# Computed effects of mutations in a minibinder against a bacterial RelE/ParE family toxin

Target, a RelE/ParE family toxin of a bacterial type II toxin-antitoxin system: MPSSFRMSAKAVEDLKLIGLFMLQRWGRDQRNTYLHKLDESFHLLSEQPFSGAVCDDIRRGYRVYHVGRHLIFYRLVASRVEIIRILHERMNVEGQMGDSKGR
Starting minibinder: MKNVEKLKELLKLSDSDDPEKIANDLKNALFFGFFDYVAEVGGEWDSSPLSAVLSFMGSTETLSLDELRKLARAFIAFVEQ

Computed backbone of the complex, before any changes:
């Protein structure tokens, strides 16, 4: 069972951009509240890694977990959760996952 | 580095007619500056970088402008060492 999780550099950048959007739209308190919600979800996934749905149609081996207005894409690597991307639910996910597709 | 440069510019401002704005801008630049640092350090598996950012930066809400300036100077020194 994973004891922690890892975030990819792109996932950290995704969080930064979400934080910037929330700050500009709703202010610092709303940004912090929402980011705490995302962080709680990361910890949940580290403890219960099968909580997300399999999404092989986007990338083989990936799972997705829905929180708020965002989708957390993650995988298990050597029994540890790796958070790959955090994308808005209305984004073009295949385009946002870059040049590699694991189908 | 962009948020480190923003911190440096904010530290040049005097206690003008809007110290609350300066304090809020410092809090935000520290928040995003810490994100930039965490992204540069990369894949730590032992702890959540977001949990660390939120725990550390949440306390800045109670800091005075002078305390925020001290923290900003310490942060700049830390990341530029």
């Amino acid at each position: 069972m994973p004891s922690s999780f890892r975030m990819s550099a792109k996932a950290v950048e995704d969080l930064k951009l979400i934080g910037l959007f929330m700050l500009q739209r709703w202010g610092r308190d709303q940004r912090n509240t929402y980011l705490h919600k995302l962080d709680e979800s990361f910890h949940l996934l580290s403890e219960q890694p099968f909580s997300g749905a399999v999404c092989d149609d986007i990338r083989r081996g990936y799972r997705v977990y829905h929180v708020g207005r965002h989708l957390i894409f993650y995988r298990l690597v050597a029994s540890r959760v790796e958070i790959i991307r955090i994308l808005h639910e209305r984004m073009n996910v295949e385009g946002q996952m870059g040049d590699s597709k694991g189908r | 580095m962009k948020n480190v440069e923003k911190l440096k510019e904010l530290l040049k401002l005097s206690d003008s007619d809007d110290p609350e704005k300066i304090a809020n801008d410092l809090k935000n630049a520290l928040f995003f500056g810490f994100f930039d640092y965490v992204a540069e350090v990369g894949g730590e598996w032992d702890s959540s970088p977001l949990s660390a950012v939120l725990s550390f930066m949440g306390s800045t809400e109670t800091l005075s402008l002078d305390e925020l300036r001290k923290l900003a100077r310490a942060f700049i020194a830390f990341v530029e060492q």

The structures and binding effects reported here are plausible, but all were computed and none was measured.

1. The first variant carried Asn28Phe and Ala39Met, both on binder helix 2, and was compared with the starting design, the first baseline. In the baseline model, Asn28 packed on target Leu23 and hydrogen-bonded to target Arg31, while Ala39 packed on target Val12. Scored Asn28Phe with Ala39Met. Verdict: predicted loss. The variant was not placed reliably, so its new contacts are unknown. Phe cannot replace the side-chain hydrogen bond of Asn, which may have contributed.

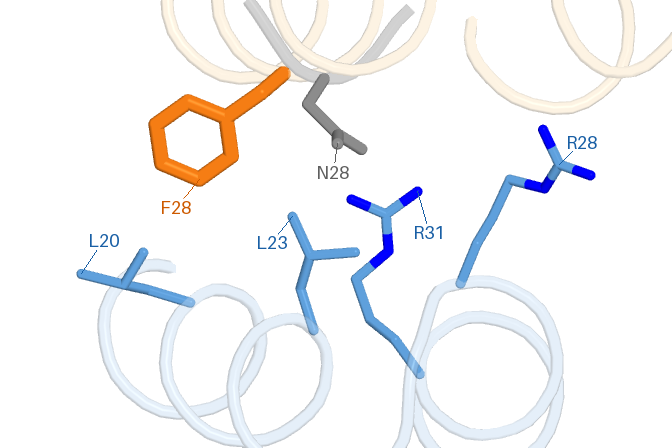
Close-up of Asn28Phe, with the old side chain in gray, the new one in orange and target residues Leu20, Leu23, Arg28 and Arg31 in blue. Throughout, dashed lines are the polar contacts of just the one model drawn; the text goes by what most predictions agree on, which may be fewer bonds.

2. The next variant combined Lys27Met and Phe31Leu, also on helix 2. Binder Lys27 lay along target Arg28 despite their like charges, and Phe31 packed on target Arg31 and Leu35. It was binding to the toxin that was assessed for this double variant, and it was predicted to bind less strongly than the baseline, which was retained. No trustworthy pose was obtained. Leu is smaller than Phe and lacks its aromatic ring, so weaker packing at position 31 is a possible cause.

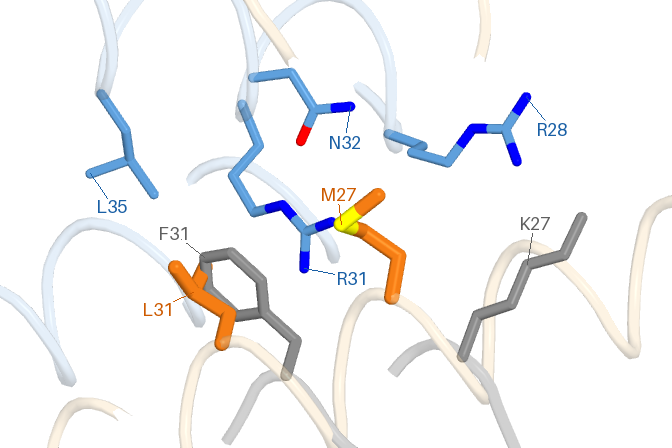
Close-up of Phe31Leu and Lys27Met, with target residues Arg28, Arg31, Asn32 and Leu35.

3. Asn28Lys was then paired with Glu44Phe. Asn28 had the contacts described above; Glu44, in the loop before helix 3, came only marginally near target Arg6. Asn28Lys and Glu44Phe in the binder, when compared with the baseline, produced looser predicted binding. The interface could not be modelled with confidence. Lys28 would have put a positive charge near target Arg31, a likely source of repulsion, although the effect of Glu44Phe was not separated from it.

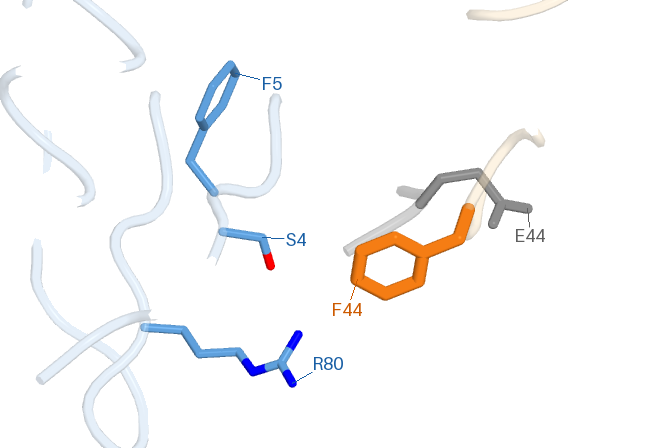
Close-up of Glu44Phe, with the variant laid onto the earlier design's pose and target residues Ser4, Phe5 and Arg80 shown.

4. This variant placed the opposite charge at the same helix 2 position, Asn28Asp, together with Leu71Ile on helix 4. Leu71 had no steady contact with the target. With both mutations, the complex was predicted to form less readily than that of the baseline. The new contacts could not be resolved. An acidic residue near target arginines should be electrostatically favorable, so simple charge matching does not explain the result.

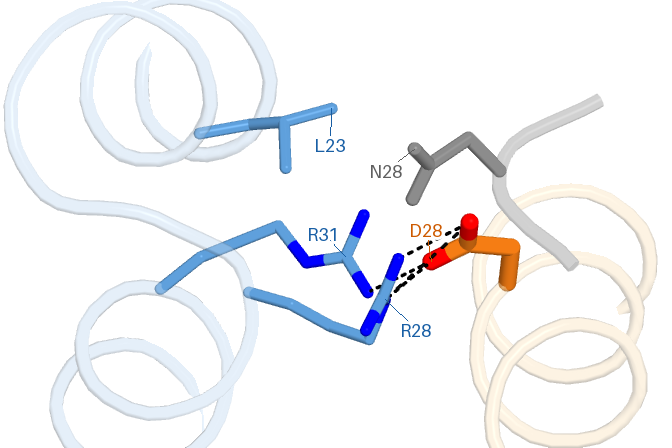
Close-up of Asn28Asp, with target residues Leu23, Arg28 and Arg31.

5. Asn28Thr was tested with Leu50Phe. Leu50, on binder helix 3, packed on target Leu15, Asp39 and Phe42. Scored Asn28Thr with Leu50Phe. Verdict: predicted loss, leaving the baseline unchanged. Again the pose was too uncertain to interpret. The bulkier Phe may have fitted poorly in the space filled by Leu50, but Thr28 is an equally open explanation.

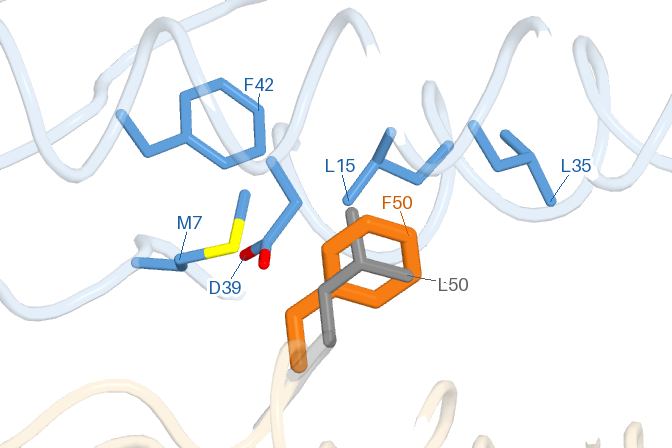
Close-up of Leu50Phe, with target residues Met7, Leu15, Leu35, Asp39 and Phe42.

6. Val4Ile on helix 1 and Gly58Glu on helix 3 were introduced together. Neither original residue had a steady contact with the target. It was again binding to the toxin that was assessed, and this variant was predicted to bind more strongly than the baseline. It became the new baseline. Ile4 still made no steady contact, whereas Glu58 hydrogen-bonded to target His36. That added polar contact may account for the gain, though the two mutations were not tested apart.

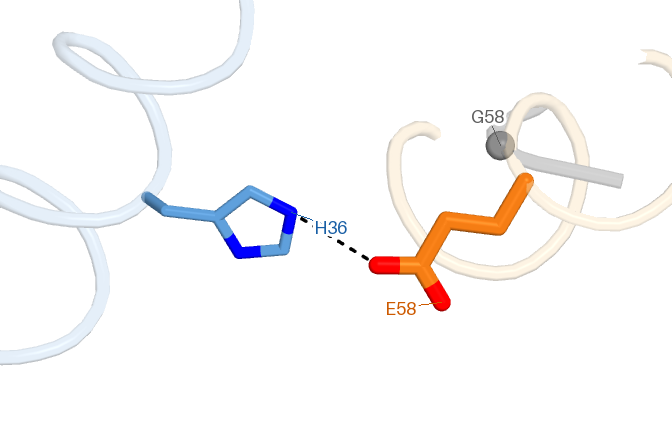
Close-up of Gly58Glu, with target residue His36.

7. Glu44Asp and Leu50Phe were added to the new baseline. In its model, Glu44 formed a salt bridge with target Arg80, and Leu50 packed on target Leu15, Leu35 and Asp39. Glu44Asp and Leu50Phe, when compared with the baseline, produced looser predicted binding. The variant had no dependable pose. Asp keeps the negative charge of Glu but has a shorter reach, and Phe is bulkier than Leu; either change could have disturbed the fit.

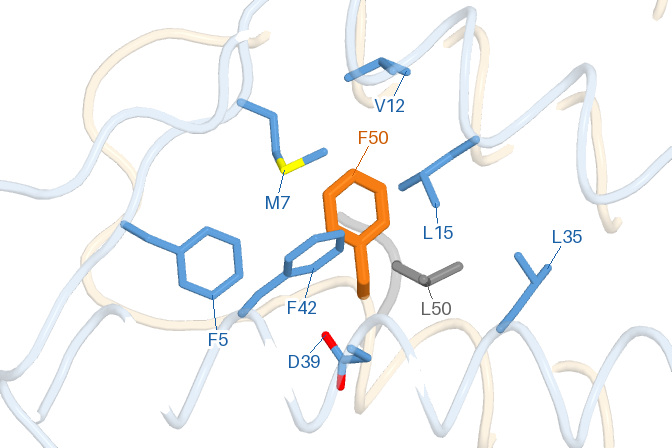
Close-up of Leu50Phe, with target residues Phe5, Met7, Val12, Leu15, Leu35, Asp39 and Phe42.

8. Three mutations followed: Gly43Pro in the loop before helix 3, Pro49Glu on helix 3 and Asp66Glu on helix 4. Gly43 and Asp66 had no steady target contact, and Pro49 only grazed target Met7. With these mutations, the complex was predicted to form far more readily, and the variant became the baseline. Pro43 came marginally near target Ser8, Ala9 and Val12, while Glu49 and Glu66 made no steady contact. Elsewhere, Glu44 gained packing on target Ser8 and Ala9, and Asn28 on target Arg28. Phe32 lost its packing on target Leu23, and Ser48 its contacts with target Phe5 and Asp39. Proline restricts backbone motion and may have steadied the loop, but no mutation was isolated.

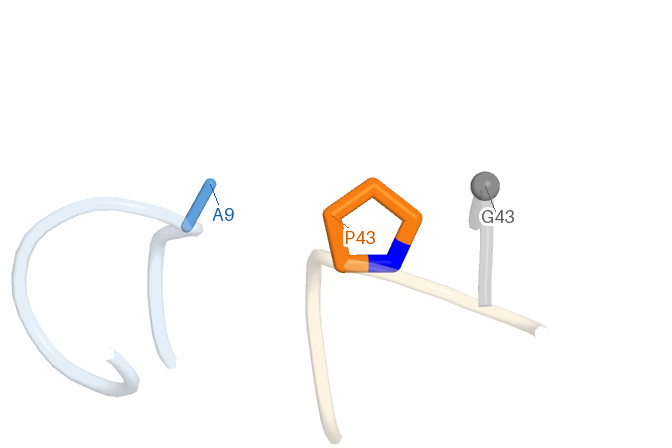
Close-up of Gly43Pro, with the old binder laid onto the new pose and target residue Ala9 shown.

9. Glu44Arg, Leu50Tyr and Glu61Arg were tested next. In the current baseline, Glu44 formed a salt bridge with target Arg6, and Leu50 packed on target Phe5, Asp39 and Phe42. Glu61, on helix 3, formed a salt bridge with target Arg28 and hydrogen-bonded to target Asn32, although target Asp29 lay close with the same charge. Scored Glu44Arg, Leu50Tyr and Glu61Arg. Verdict: large predicted loss. No reliable pose emerged. Two acidic partners of target arginines had become basic, so charge repulsion is a likely contributor.

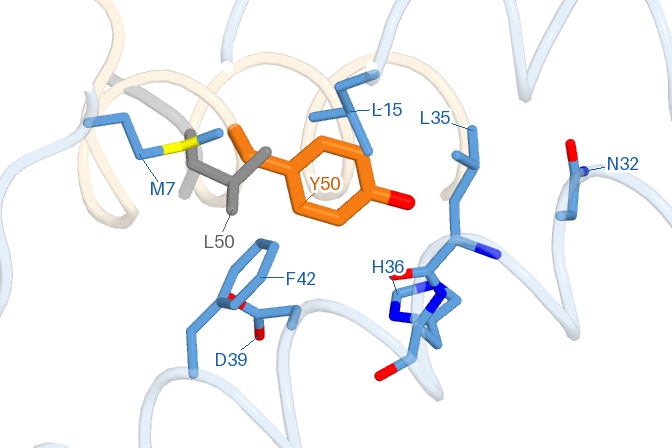
Close-up of Leu50Tyr, with the variant laid onto the earlier design's pose and target residues Met7, Leu15, Asn32, Leu35, His36, Asp39 and Phe42 shown.

10. Ser59Phe on helix 3 and Ala77Lys on helix 4 changed two residues without steady target contacts. Assessed for binding to the toxin, the variant was predicted to bind about as strongly as the baseline, which was kept. Neither Phe59 nor Lys77 gained a steady contact, consistent with both positions lying outside the working interface.

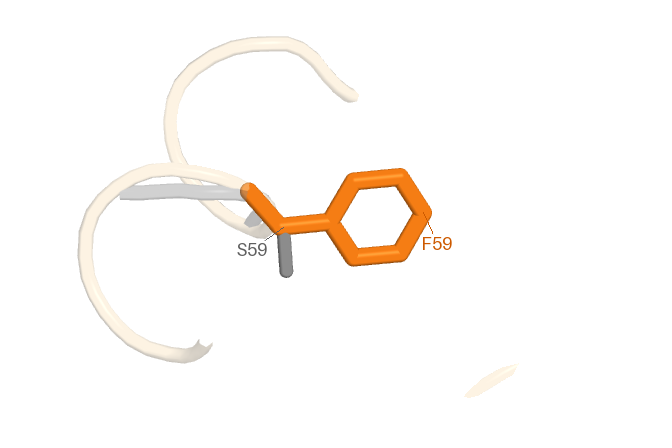
Close-up of Ser59Phe, where no target residue is close enough to be drawn.

11. Phe31Tyr on helix 2 was combined with Met57Arg on helix 3. Phe31 packed on target Arg31 and Leu35, and Met57 on target Asn32 and His36. Phe31Tyr and Met57Arg, when compared with the baseline, produced much looser predicted binding. The altered interface could not be placed confidently. Replacing uncharged Met with a basic residue on this arginine-bearing surface may have been unfavorable, but Phe31Tyr could also have contributed.

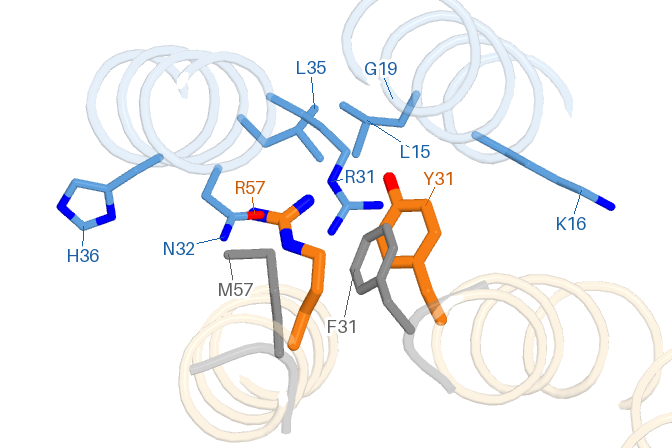
Close-up of Met57Arg and Phe31Tyr, with target residues Leu15, Lys16, Gly19, Arg31, Asn32, Leu35 and His36.

12. Asn24Leu, Trp45Arg and Glu58Lys affected helix 2, the loop before helix 3 and helix 3. Asn24 hydrogen-bonded to target Arg28. Trp45 packed on target Met7 and Val12 and shared a backbone-to-backbone hydrogen bond with Met7. Glu58 packed on and hydrogen-bonded to target His36. With all three mutations, the complex was predicted to form far less readily. No firm pose was available. Arg45 lacked the aromatic surface of Trp, one plausible loss among three.

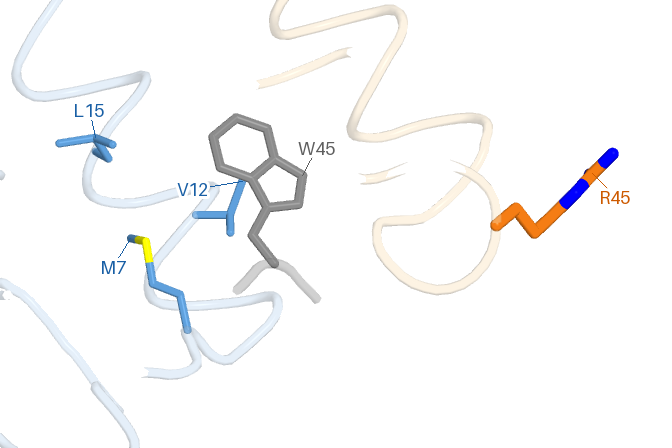
Close-up of Trp45Arg, with the variant laid onto the earlier design's pose and target residues Met7, Val12 and Leu15 shown.

13. Asn28Asp, Glu44Asp and Trp45Met were then combined; the baseline contacts of all three residues were as given above. Scored Asn28Asp, Glu44Asp and Trp45Met. Verdict: large predicted loss. Here the pose was interpretable. Asp28 formed salt bridges with target Arg28 and Arg31, and Asp44 kept its salt bridge with target Arg6 but lost packing on Ala9. Met45 kept the backbone hydrogen bond but no longer packed on target Met7. The reduced packing may have mattered, yet these contacts do not fully explain so large a loss.

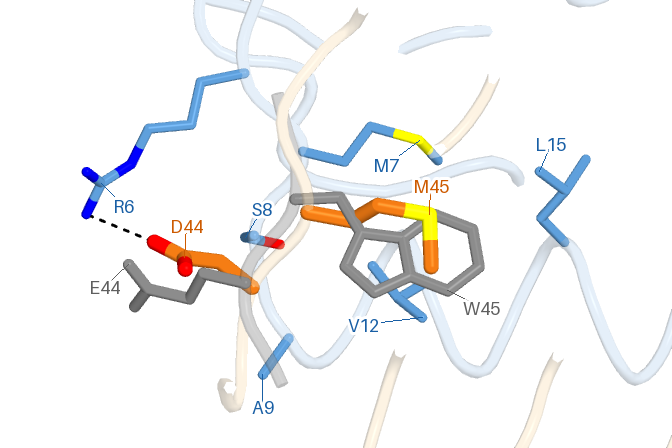
Close-up of Glu44Asp and Trp45Met, with target residues Arg6, Met7, Ser8, Ala9, Val12 and Leu15.

14. Phe31Tyr returned with Met57His and Glu61Asp, again at residues contacting the target as described. Judged on binding to the toxin, this variant was predicted to bind far less strongly than the baseline. Tyr31 lost its packing on target Leu35. His57 hydrogen-bonded to target Asn32 but lost His36, and Asp61 kept its salt bridge with target Arg28 but lost Asn32. The hydrogen bond from binder Asn24 to target Arg28 also disappeared. The shorter Asp may have weakened the contacts around position 61, although the losses were spread across the interface.

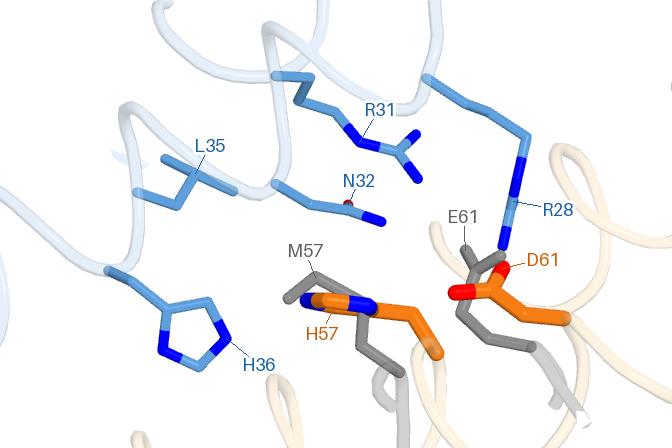
Close-up of Met57His and Glu61Asp, with target residues Arg28, Arg31, Asn32, Leu35 and His36.

15. Glu44Tyr, Met57Asn and Glu61Tyr replaced two acidic residues and one hydrophobic residue that all contacted the target. These mutations, when compared with the baseline, produced much looser predicted binding. The resulting pose was not reliable. Tyr lacks the carboxylate of Glu, so the salt bridges to target Arg6 and Arg28 could not have been retained by these side chains, a probable part of the loss.

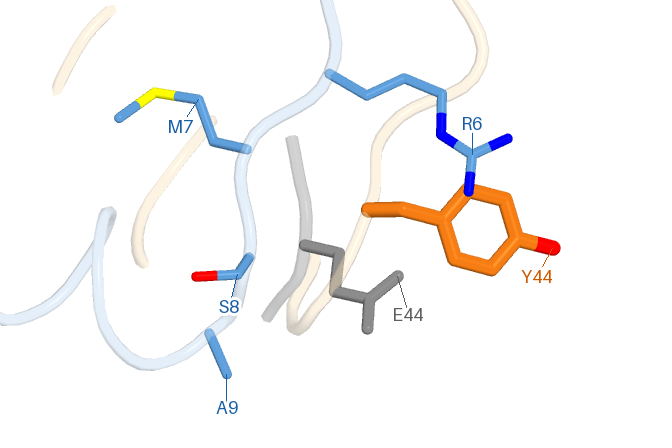
Close-up of Glu44Tyr, with target residues Arg6, Met7, Ser8 and Ala9.

16. Phe32Tyr on helix 2 was paired with Met57Tyr. Phe32 packed on target Lys16, Gly19, Leu20 and Arg31. With both mutations, the complex was predicted to form far less readily. Tyr32 retained much of the packing, and its side chain hydrogen-bonded to the backbone of target Gly19 and Leu20. Tyr57 packed on target Arg28 and Asn32 but lost His36. Binder Asn28 lost its hydrogen bond to target Arg31, and Leu50 its packing on target Phe5. The bulkier Tyr57 may have shifted these neighbors, but the cause was not isolated.

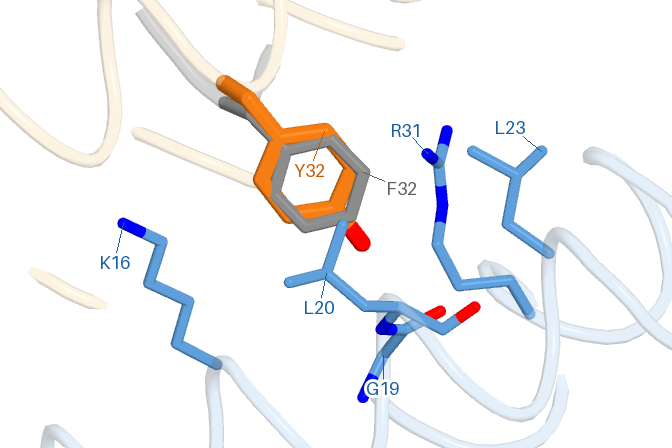
Close-up of Phe32Tyr, with target residues Lys16, Gly19, Leu20, Leu23 and Arg31.

17. Asn28Asp was tested with Asp36Glu on helix 2 and Leu54Phe on helix 3. Asp36 formed a salt bridge with target Lys16, and Leu54 packed on target His36 and Asp39. Scored Asn28Asp, Asp36Glu and Leu54Phe. Verdict: predicted loss. Asp28 formed a salt bridge with target Arg31, Glu36 kept the one with Lys16, and Phe54 added packing on target Leu35. The contacts looked no poorer overall and do not explain the result.

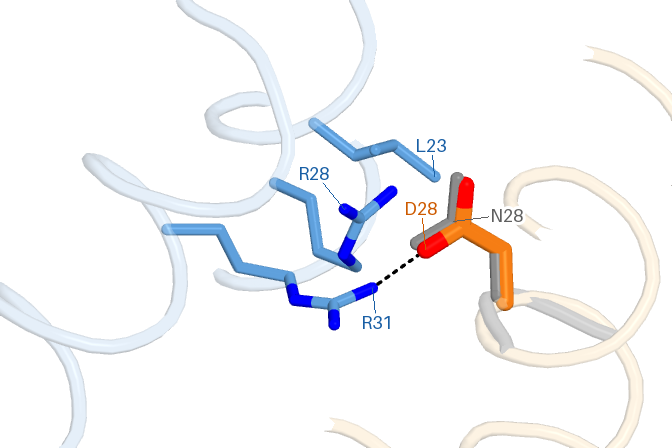
Close-up of Asn28Asp, with target residues Leu23, Arg28 and Arg31.

18. Asn28Gln, Phe35Leu and Asp46Met spanned helix 2 and the following loop. Phe35 packed on target Val12, Leu15 and Lys16; Asp46 was only marginally near target Phe5 and Arg6. In the assessment of binding to the toxin, the variant was predicted to bind far less strongly than the baseline. Gln28 retained only a marginal approach to target Leu20, and Leu35 lost its packing on target Leu15. Met46 gained packing on target Phe5 and Met7 and a backbone-to-backbone hydrogen bond with Phe5. Those gains evidently did not compensate, perhaps because the smaller Leu35 filled less of the hydrophobic contact.

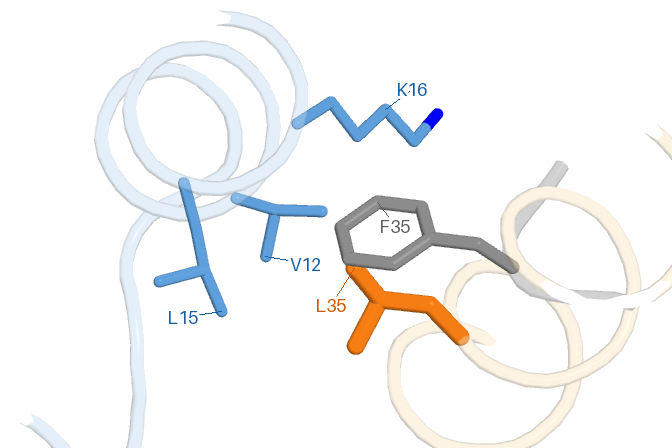
Close-up of Phe35Leu, with target residues Val12, Leu15 and Lys16.

19. Phe32Arg, Trp45His and Glu61Tyr altered three contacting residues, one each on helix 2, the loop and helix 3. Together, they produced much looser predicted binding when compared with the baseline. The pose was too uncertain for contacts to be assigned. Arg32 would have introduced a positive charge where Phe had packed beside target Lys16 and Arg31, so repulsion is a reasonable inference.

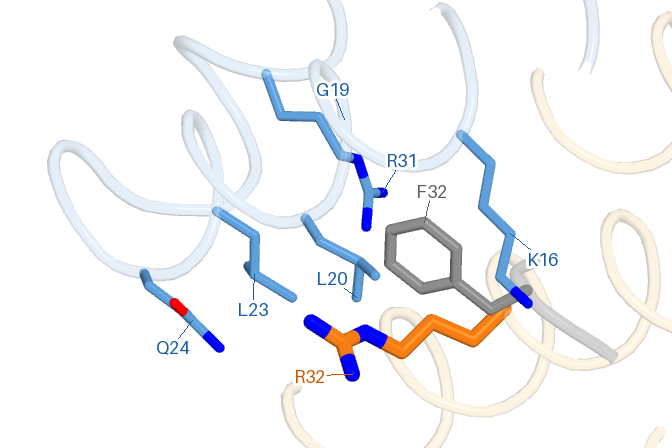
Close-up of Phe32Arg, with the variant laid onto the earlier design's pose and target residues Lys16, Gly19, Leu20, Leu23, Gln24 and Arg31 shown.

The best predicted design was the variant from paragraph 8, carrying Val4Ile, Gly43Pro, Pro49Glu, Gly58Glu and Asp66Glu. It was predicted to bind far better than the starting design.

Final minibinder: MKNIEKLKELLKLSDSDDPEKIANDLKNALFFGFFDYVAEVGPEWDSSELSAVLSFMESTETLSLEELRKLARAFIAFVEQ

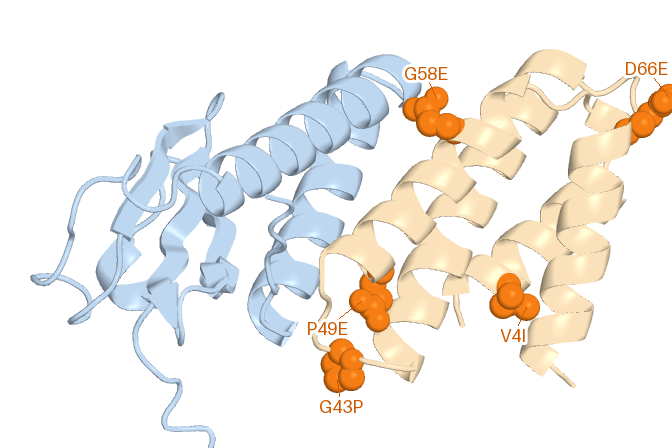
The whole final complex, with the target in pale blue, the binder in pale orange and the side chains that differ from the start shown as orange spheres.

Taken together, the predictions favored a binder that pairs a hydrophobic face with well-placed acidic and polar side chains. On helix 2, Phe31, Phe32 and Phe35 supplied aromatic packing, and every variant that altered one of them lost predicted binding, even where Tyr32 gained hydrogen bonds. Leu50 was best left as Leu, since Phe and Tyr appeared only in weaker variants. Trp45 and Met57 likewise had no successful substitute.

The target's basic residues favored acidic partners: Asp36 for Lys16, Glu44 for Arg6 and Glu61 for Arg28. Basic replacements at 44 and 61 are best avoided, and shortening Glu to Asp at either position also accompanied losses. Charge alone was not sufficient, however. Asn28 outperformed Asp, Lys, Thr, Gln and Phe in the combinations tested, which favors keeping a neutral Asn that can both pack and hydrogen-bond. Glu58, facing target His36, and Pro43 in the loop both belonged to improved variants and merit retention, with the caution that neither was tested alone. Because every variant combined mutations, all these position-by-position preferences remain provisional.